Student: How does a small helical binder hold on to a surface that mixes greasy patches, charged side chains and exposed backbone? The target is a MarR family winged helix-turn-helix transcriptional regulator from Nocardia.

Target sequence: MRETTAVEQITRAPIFMLFRVGDAARDAVEQSLDRYGLRGKDFRVLSYAGTGVFSQQDLSRVTGLDRTTMVAVIDRLERTGMAARERGDDRRTHVVVPTPKGLRTLKEAFAELEQVQDEFLAALSPTGKRAMETALTRLFTAHDPSCRPRDET

Starting binder: SDEDELEVMVLNNIAGRHAWRGDAEKAVEAADEILALPLPRRYRRAFRFRLGFYEELDRRFRANPGLDREAVHRSFFEHNLRFAAILAQ

Predicted starting complex, target first:
């Protein structure tokens, strides 16, 4: 008897399992951020802006968010008092600057997300966590926009 | 402490804005203020790295007042990614 259904093949494929686990992780993060008035995308953008000065264009590059989505995120951060746009020396270049409220919220959200991560990973033994971290570091380096070489020109 | 960490985040934001505007001397001053605070080892390592970046900007602007600001701003992207990576360690 052969069990070669599309469902069985998909559920055993590591890449499909990554999608499903990724969706679960995203949902857990979104749920924990809701009380701060933040979406996961908002938190990611605010996190980068909190580490240093990024133009709006550079934030799109590092997050992988397209321009329309980035505009919506920044608009939401402004409406909630978390960040502001400032013009650079070039009046066409905008940088995203966290407010003091945004920085406090970011700090609190990081602390809560650490707990969310601990709970999410609780299914793994310590050895399993180390193996996962090694594998994820290699995959993240290979695929994440923040690790990609700059585009030509 | 929590208050020290928030102060570091605020000073870091101030320093970056000075540097972006071309006021590298004030960026260096703010980074020095950060390093004078009690910091965890990874924060101290990250901010020493950042101070070096701002000191180099200061030298470059002093040596060449006509320095291409757009090229300088592009260097912030690479620096900020490396800074974030050090902080995450």
């Amino acid at each position: 008897m052969r069990e070669t259904t599309a469902v069985e093949q998909i559920t055993r494929a590591p890449i499909f399992m990554l999608f499903r686990v990724g969706d679960a992780a995203r949902d857990a993060v979104e749920q924990s951020l809701d009380r701060y008035g933040l979406r996961g995308k908002d938190f990611r953008v605010l996190s980068y802006a909190g580490t240093g000065v990024f133009s709006q264009q550079d934030l799109s590059r590092v997050t992988g968010l397209d321009r329309t989505t980035m505009v919506a995120v920044i608009d939401r951060l402004e409406r909630t008092g978390m960040a502001a746009r400032e013009r650079g020396d070039d009046r066409r270049t905008h940088v995203v600057v966290p407010t003091p409220k945004g920085l406090r919220t970011l700090k609190e959200a990081f602390a809560e997300l650490e707990q969310v991560q601990d709970e999410f990973l609780a299914a793994l033994s310590p050895t399993g966590k180390r193996a996962m971290e090694t594998a994820l570091t290699r995959l993240f380096t290979a695929h994440d926009p923040s690790c990609r070489p700059r585009d030509e020109t | 402490s929590d208050e020290d960490e928030l102060e570091v985040m605020v000073l870091n934001n101030i320093a970056g804005r000075h540097a972006w505007r071309g006021d590298a001397e004030k960026a260096v001053e703010a980074a020095d203020e950060i390093l004078a605070l009690p910091l965890p080892r990874r924060y101290r390592r990250a901010f020493r790295f950042r101070l070096g970046f701002y000191e180099e900007l200061d030298r470059r602007f002093r040596a060449n007042p006509g320095l291409d600001r757009e090229a300088v701003h592009r260097s912030f992207f690479e620096h900020n990614l490396r800074f974030a990576a050090i902080l995450a360690q």

Tutor: It has to cover the nonpolar patches while finding partners for the polar groups it buries. All structures and binding effects here come from computation, and none is measured.

The binder's first helix runs past target Leu103 and Lys107 to the strands bearing Glu86, Val95 and Val97. Its fourth helix lies against the target loop from Gly52 to Phe54 and the helix carrying Asp58. This design is our initial parent.

Student: What does p.Arg17Thr + p.Arg21Leu do?

Tutor: It is predicted to bind far worse, so the parent stays. Both arginines on the binder's first helix form salt bridges with target Glu86, and Arg17 also rests on target Val97. Threonine and leucine cannot pair with that charge, a plausible cause, but the mutant has no reliable placement and neither change is tested alone.

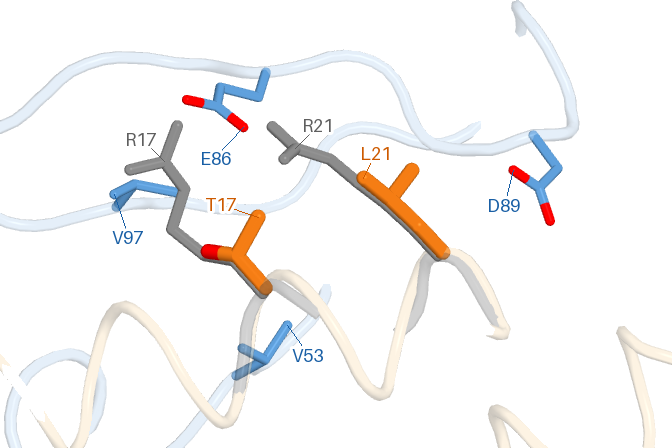
Close-up of p.Arg17Thr + p.Arg21Leu overlaid on the parent's pose, with old side chains gray, new ones orange, and target Val53, Glu86, Asp89 and Val97 blue. Here and below, any dashes link polar atoms that lie close in one sampled model; the text goes by what most predictions agree on, which may be fewer bonds.

Student: What about p.Gly16Leu, on the same helix?

Tutor: This is expected to reduce affinity sharply and is dropped. Binder Gly16 only grazes target Val53. There may be too little room there for leucine, although the mutant's position is too uncertain to show a clash.

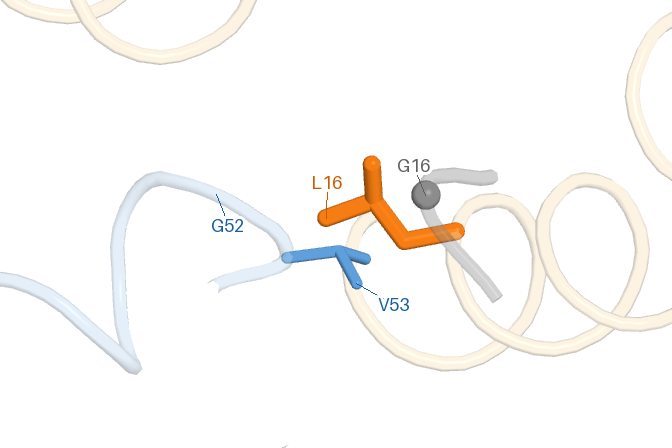
Close-up of p.Gly16Leu with target Gly52 and Val53.

Student: And p.Asn13Val?

Tutor: It is predicted to bind better and becomes the parent. Binder Asn13 hydrogen-bonds to the backbone of target Pro98, whereas valine nestles against Pro98 and Leu103. Binder Val10 also reaches Leu103, while binder Met9 loses target Leu106. Covering this greasy patch seems worth more than the hydrogen bond.

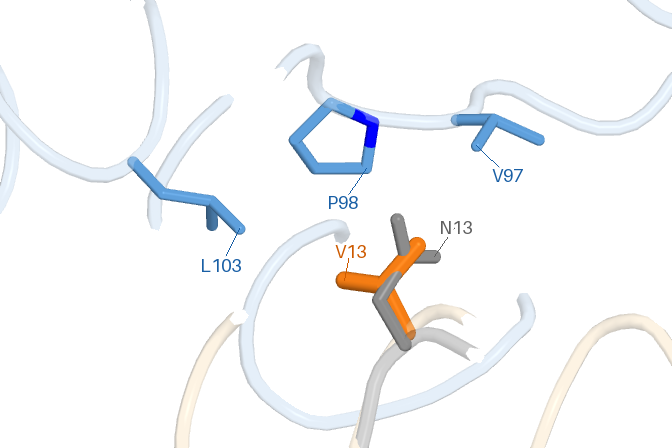
Close-up of p.Asn13Val with target Val97, Pro98 and Leu103.

Student: How does p.Arg74Asp fare, in the fourth helix?

Tutor: Predicted affinity is essentially unchanged, and the parent keeps arginine. Binder Arg74 makes a backbone hydrogen bond with target Arg150 but also brings two positive charges together. Aspartate hardly reaches Arg150, so losing the bond may offset relieving the repulsion.

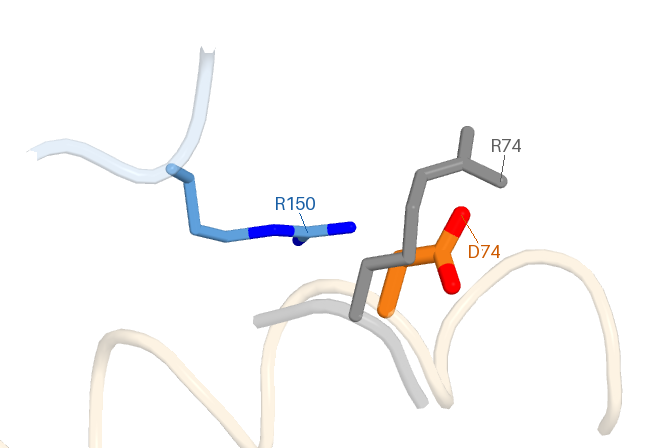
Close-up of p.Arg74Asp with target Arg150.

Student: What happens with p.Arg21Glu?

Tutor: It is predicted to bind about as well, and is not kept. The salt bridge to target Glu86 gives way to neighboring negative charges, so the contacts don't explain the tolerance. Binder Arg17 may be the more important partner for Glu86.

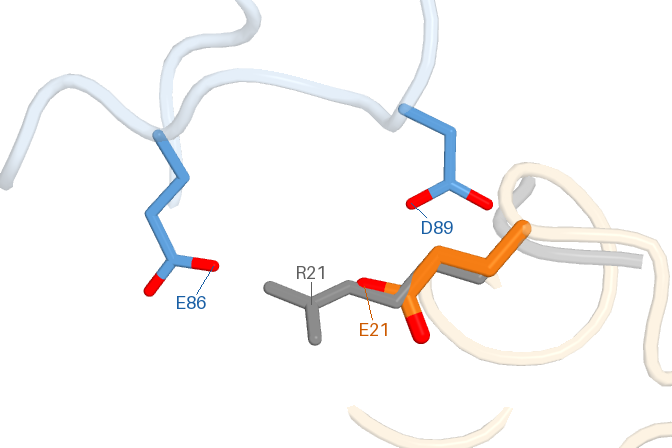
Close-up of p.Arg21Glu with target Glu86 and Asp89.

Student: How about p.Asn12Thr + p.Arg50Gln?

Tutor: The pair is expected to reduce affinity, so the parent stands. Binder Asn12 hydrogen-bonds to the backbone of target Gly50 and Thr51, and binder Arg50, from the third helix, to that of Thr51. Threonine merely leans on Thr51, and glutamine scarcely meets it. Losing those bonds probably matters, though we cannot divide the cost between the changes.

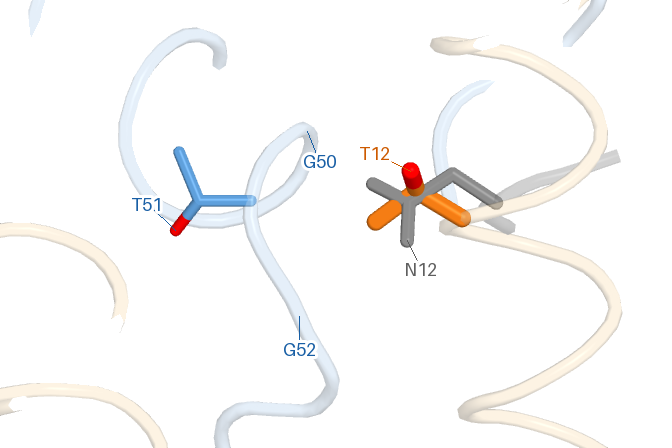
Close-up of p.Asn12Thr with target Gly50, Thr51 and Gly52.

Student: What comes of p.Gly16Asp + p.Phe77Asp?

Tutor: This mutant is predicted to bind much worse and is set aside. Binder Phe77, in the fourth helix, spreads across target Phe54, Asp58, Arg61, Val62 and Arg150. Aspartate gains a salt bridge to Arg150 but gives up the nonpolar cover and puts its charge beside Asp58.

Binder Asp16 presses against target Gly52 and Val53 and hydrogen-bonds to the Val53 backbone. Crowding there would fit the Leu16 result, but either change could be responsible.

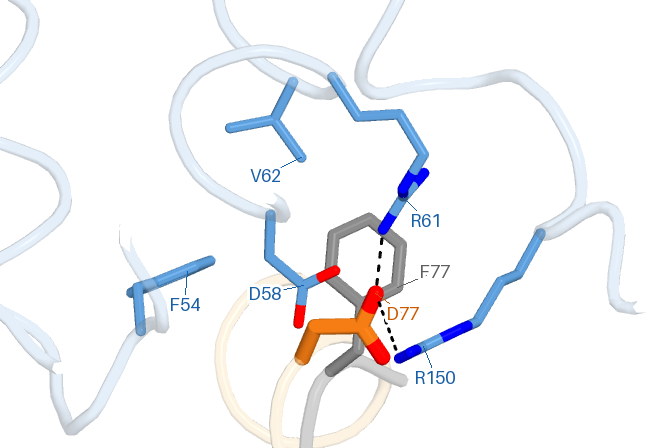
Close-up of p.Phe77Asp with target Phe54, Asp58, Arg61, Val62 and Arg150.

Student: And p.Asp2Glu + p.Phe77Leu?

Tutor: No real shift in affinity is expected, so the parent remains. At the start of the binder's first helix, glutamate preserves aspartate's salt bridge to target Lys107. Leu77 keeps only target Phe54 and Asp58, while binder Leu81 picks up target Val62. The aromatic ring appears dispensable.

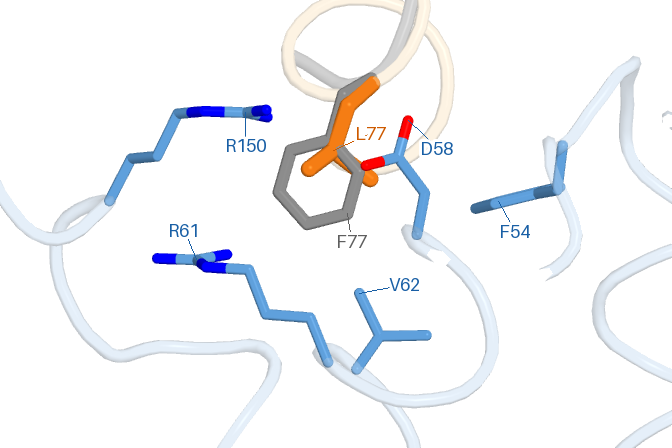
Close-up of p.Phe77Leu with target Phe54, Asp58, Arg61, Val62 and Arg150.

Student: What does p.Asn80Lys do?

Tutor: It is expected to reduce affinity greatly and is discarded. Binder Asn80 fits against target Gly52 and Phe54 while hydrogen-bonding to the Val53 backbone. A long, charged lysine presumably suits that niche poorly, though the prediction offers no dependable arrangement to inspect.

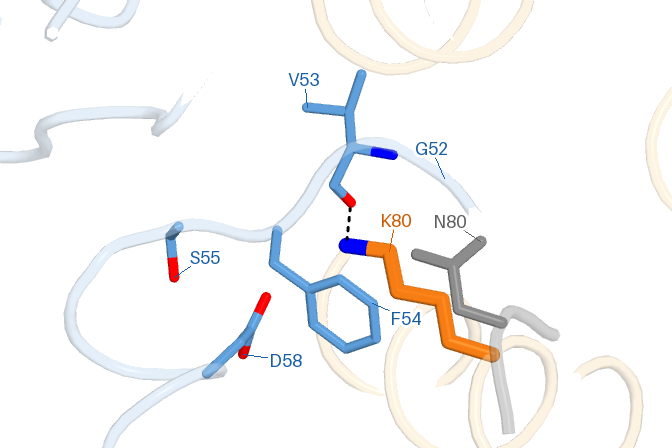
Close-up of p.Asn80Lys with target Gly52, Val53, Phe54, Ser55 and Asp58.

Student: What about p.Phe77Arg?

Tutor: Predicted binding stays about level, and phenylalanine remains. Arginine forms a salt bridge with target Asp58 and touches Val62, but leaves Phe54 and sits near positively charged Arg61. Elsewhere, binder Glu78 pairs with target Arg150, and binder Val10 loses target Leu103. The gains and losses seem to cancel.

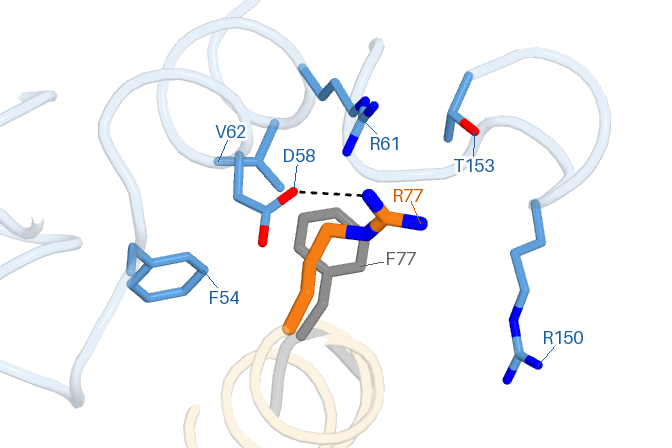
Close-up of p.Phe77Arg with target Phe54, Asp58, Arg61, Val62, Arg150 and Thr153.

Student: How does p.Phe77Leu + p.Ala84Arg fare?

Tutor: The combination is expected to enhance affinity, and both changes enter the parent. Binder Ala84, further along the fourth helix, has no consistent partner. Arginine reaches target Tyr48 and Thr51, hydrogen-bonding to Thr51 and to the backbone of target Ser47. Leu77 again holds target Phe54 and Asp58, and binder Asn12 loses its bond to target Gly50.

Since Leu77 makes little difference alongside Glu2, Arg84 is the likelier source of the gain, although it is never tested alone.

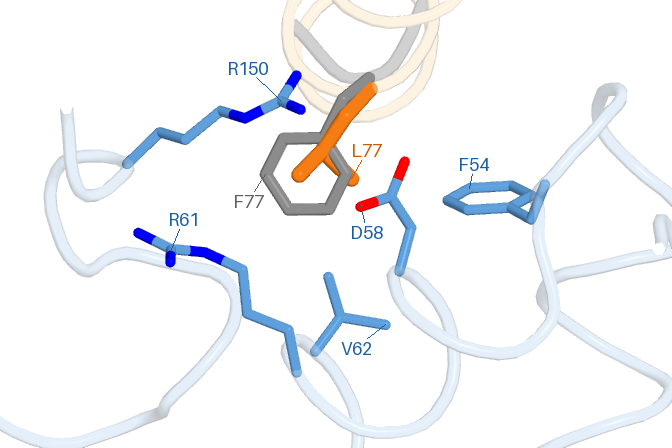
Close-up of p.Phe77Leu with target Phe54, Asp58, Arg61, Val62 and Arg150.

Student: And p.Leu77Phe + p.Asn80Gln?

Tutor: It is predicted to bind worse, so neither change is kept. Phenylalanine regains target Arg61 and Val62, while binder Leu81 loses Val62. Glutamine retains asparagine's loop contacts, including the bond to the target Val53 backbone, so the contacts give no clear explanation. Because phenylalanine and leucine look interchangeable earlier, I suspect glutamine's extra length.

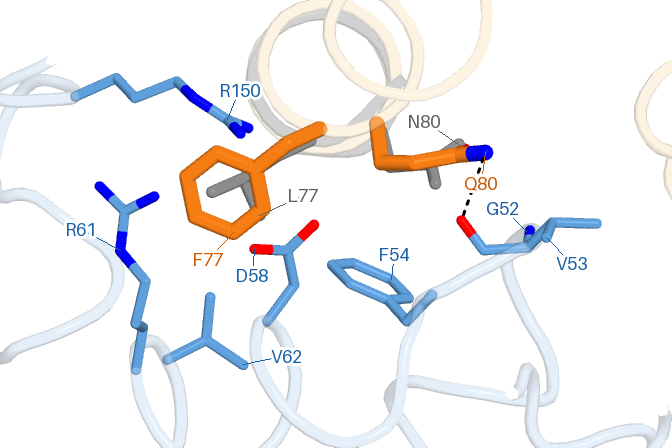
Close-up of p.Leu77Phe + p.Asn80Gln with target Gly52, Val53, Phe54, Asp58, Arg61, Val62 and Arg150.

Student: What happens with p.Glu5Gly + p.Leu77Tyr?

Tutor: Affinity is expected to fall steeply, and the parent holds. Binder Glu5 lies against target Lys107, and Leu77 against target Phe54 and Asp58. Glycine removes a side chain and may loosen the first helix, while tyrosine's hydroxyl may be awkward to accommodate. Both are guesses, since the mutant cannot be placed with confidence.

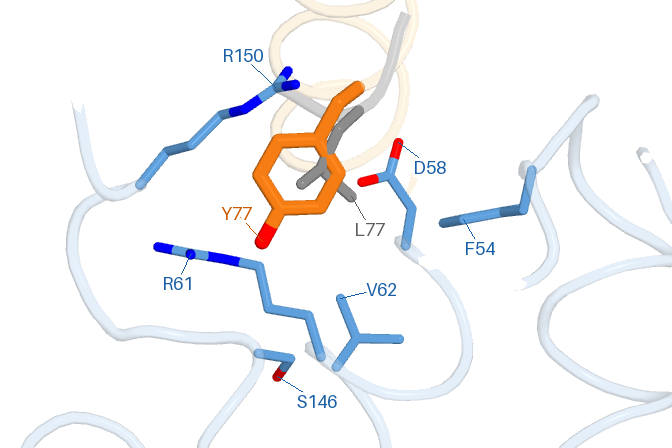
Close-up of p.Leu77Tyr overlaid on the parent's pose, with target Phe54, Asp58, Arg61, Val62, Ser146 and Arg150.

Student: What does p.Arg74Asp do in the present parent?

Tutor: Again it is predicted to bind about the same and is not adopted. Binder Arg74 now simply rests against target Arg150, and aspartate forms a salt bridge there. A pair exposed to water may gain little over being separately hydrated.

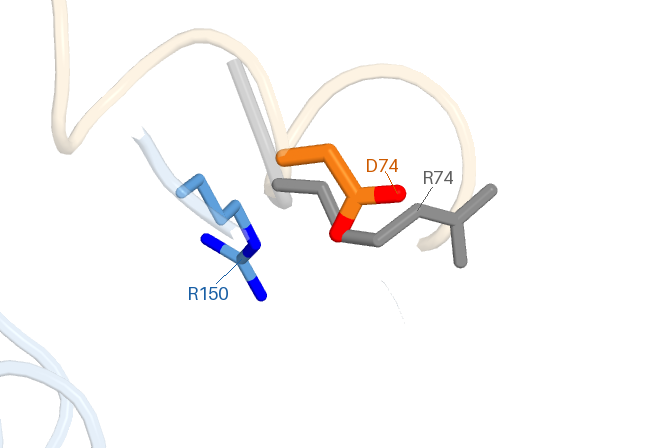
Close-up of p.Arg74Asp with target Arg150.

Student: And p.Leu6Ile?

Tutor: Expected affinity hardly moves, so leucine stays. On the binder's first helix, Leu6 contacts target Leu103 and Arg104, whereas isoleucine contacts Arg104 and Lys107. Either greasy shape seems adequate against these long side chains.

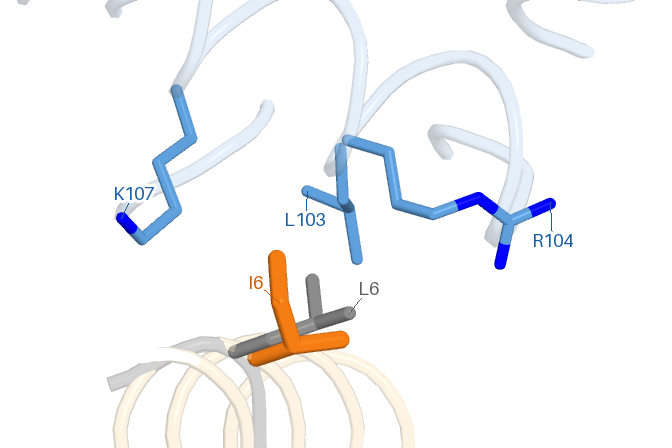
Close-up of p.Leu6Ile with target Leu103, Arg104 and Lys107.

Student: Which design comes out best overall?

Tutor: The one carrying p.Asn13Val + p.Phe77Leu + p.Ala84Arg. It is predicted to bind far better than the starting design, with a confidently modelled interface.

Final binder: SDEDELEVMVLNVIAGRHAWRGDAEKAVEAADEILALPLPRRYRRAFRFRLGFYEELDRRFRANPGLDREAVHRSFLEHNLRFRAILAQ

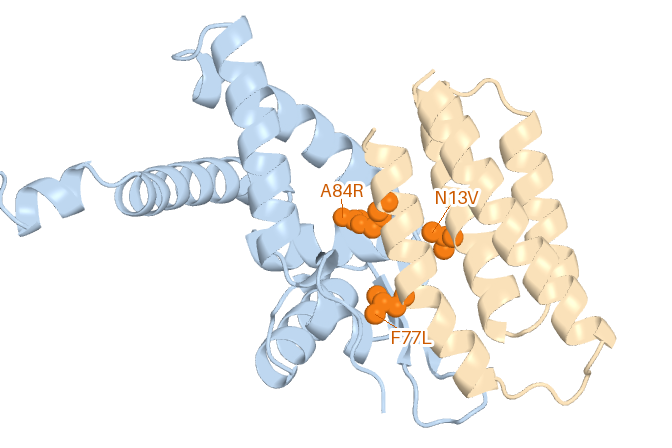
The whole final complex, with the target pale blue, the binder pale orange and side chains that differ from the start as orange spheres.

Student: So what does this target want from a binder?

Tutor: On the binder's first helix, the predictions favor nonpolar side chains facing the target's Leu103 patch, notably valine at 13, with glycine at 16 and probably arginine at 17 for target Glu86. Binder Trp20 covers target Val53, Thr93 and Val95, but its importance is untested.

Along target Ser47 to Phe54, they favor hydrogen-bonding side chains that reach the backbone: binder Asn12, Arg50, Asn80 and Arg84. Binder position 77 accepts leucine, phenylalanine or arginine, and charge reversal at 21 or 74 matters little.

They argue against bulk at binder position 16, longer side chains at 80, and replacing Arg17 and Arg21, or Asn12 and Arg50, together. Aspartate or tyrosine at 77 and glycine at 5 also warrant caution, though each appears only alongside another change.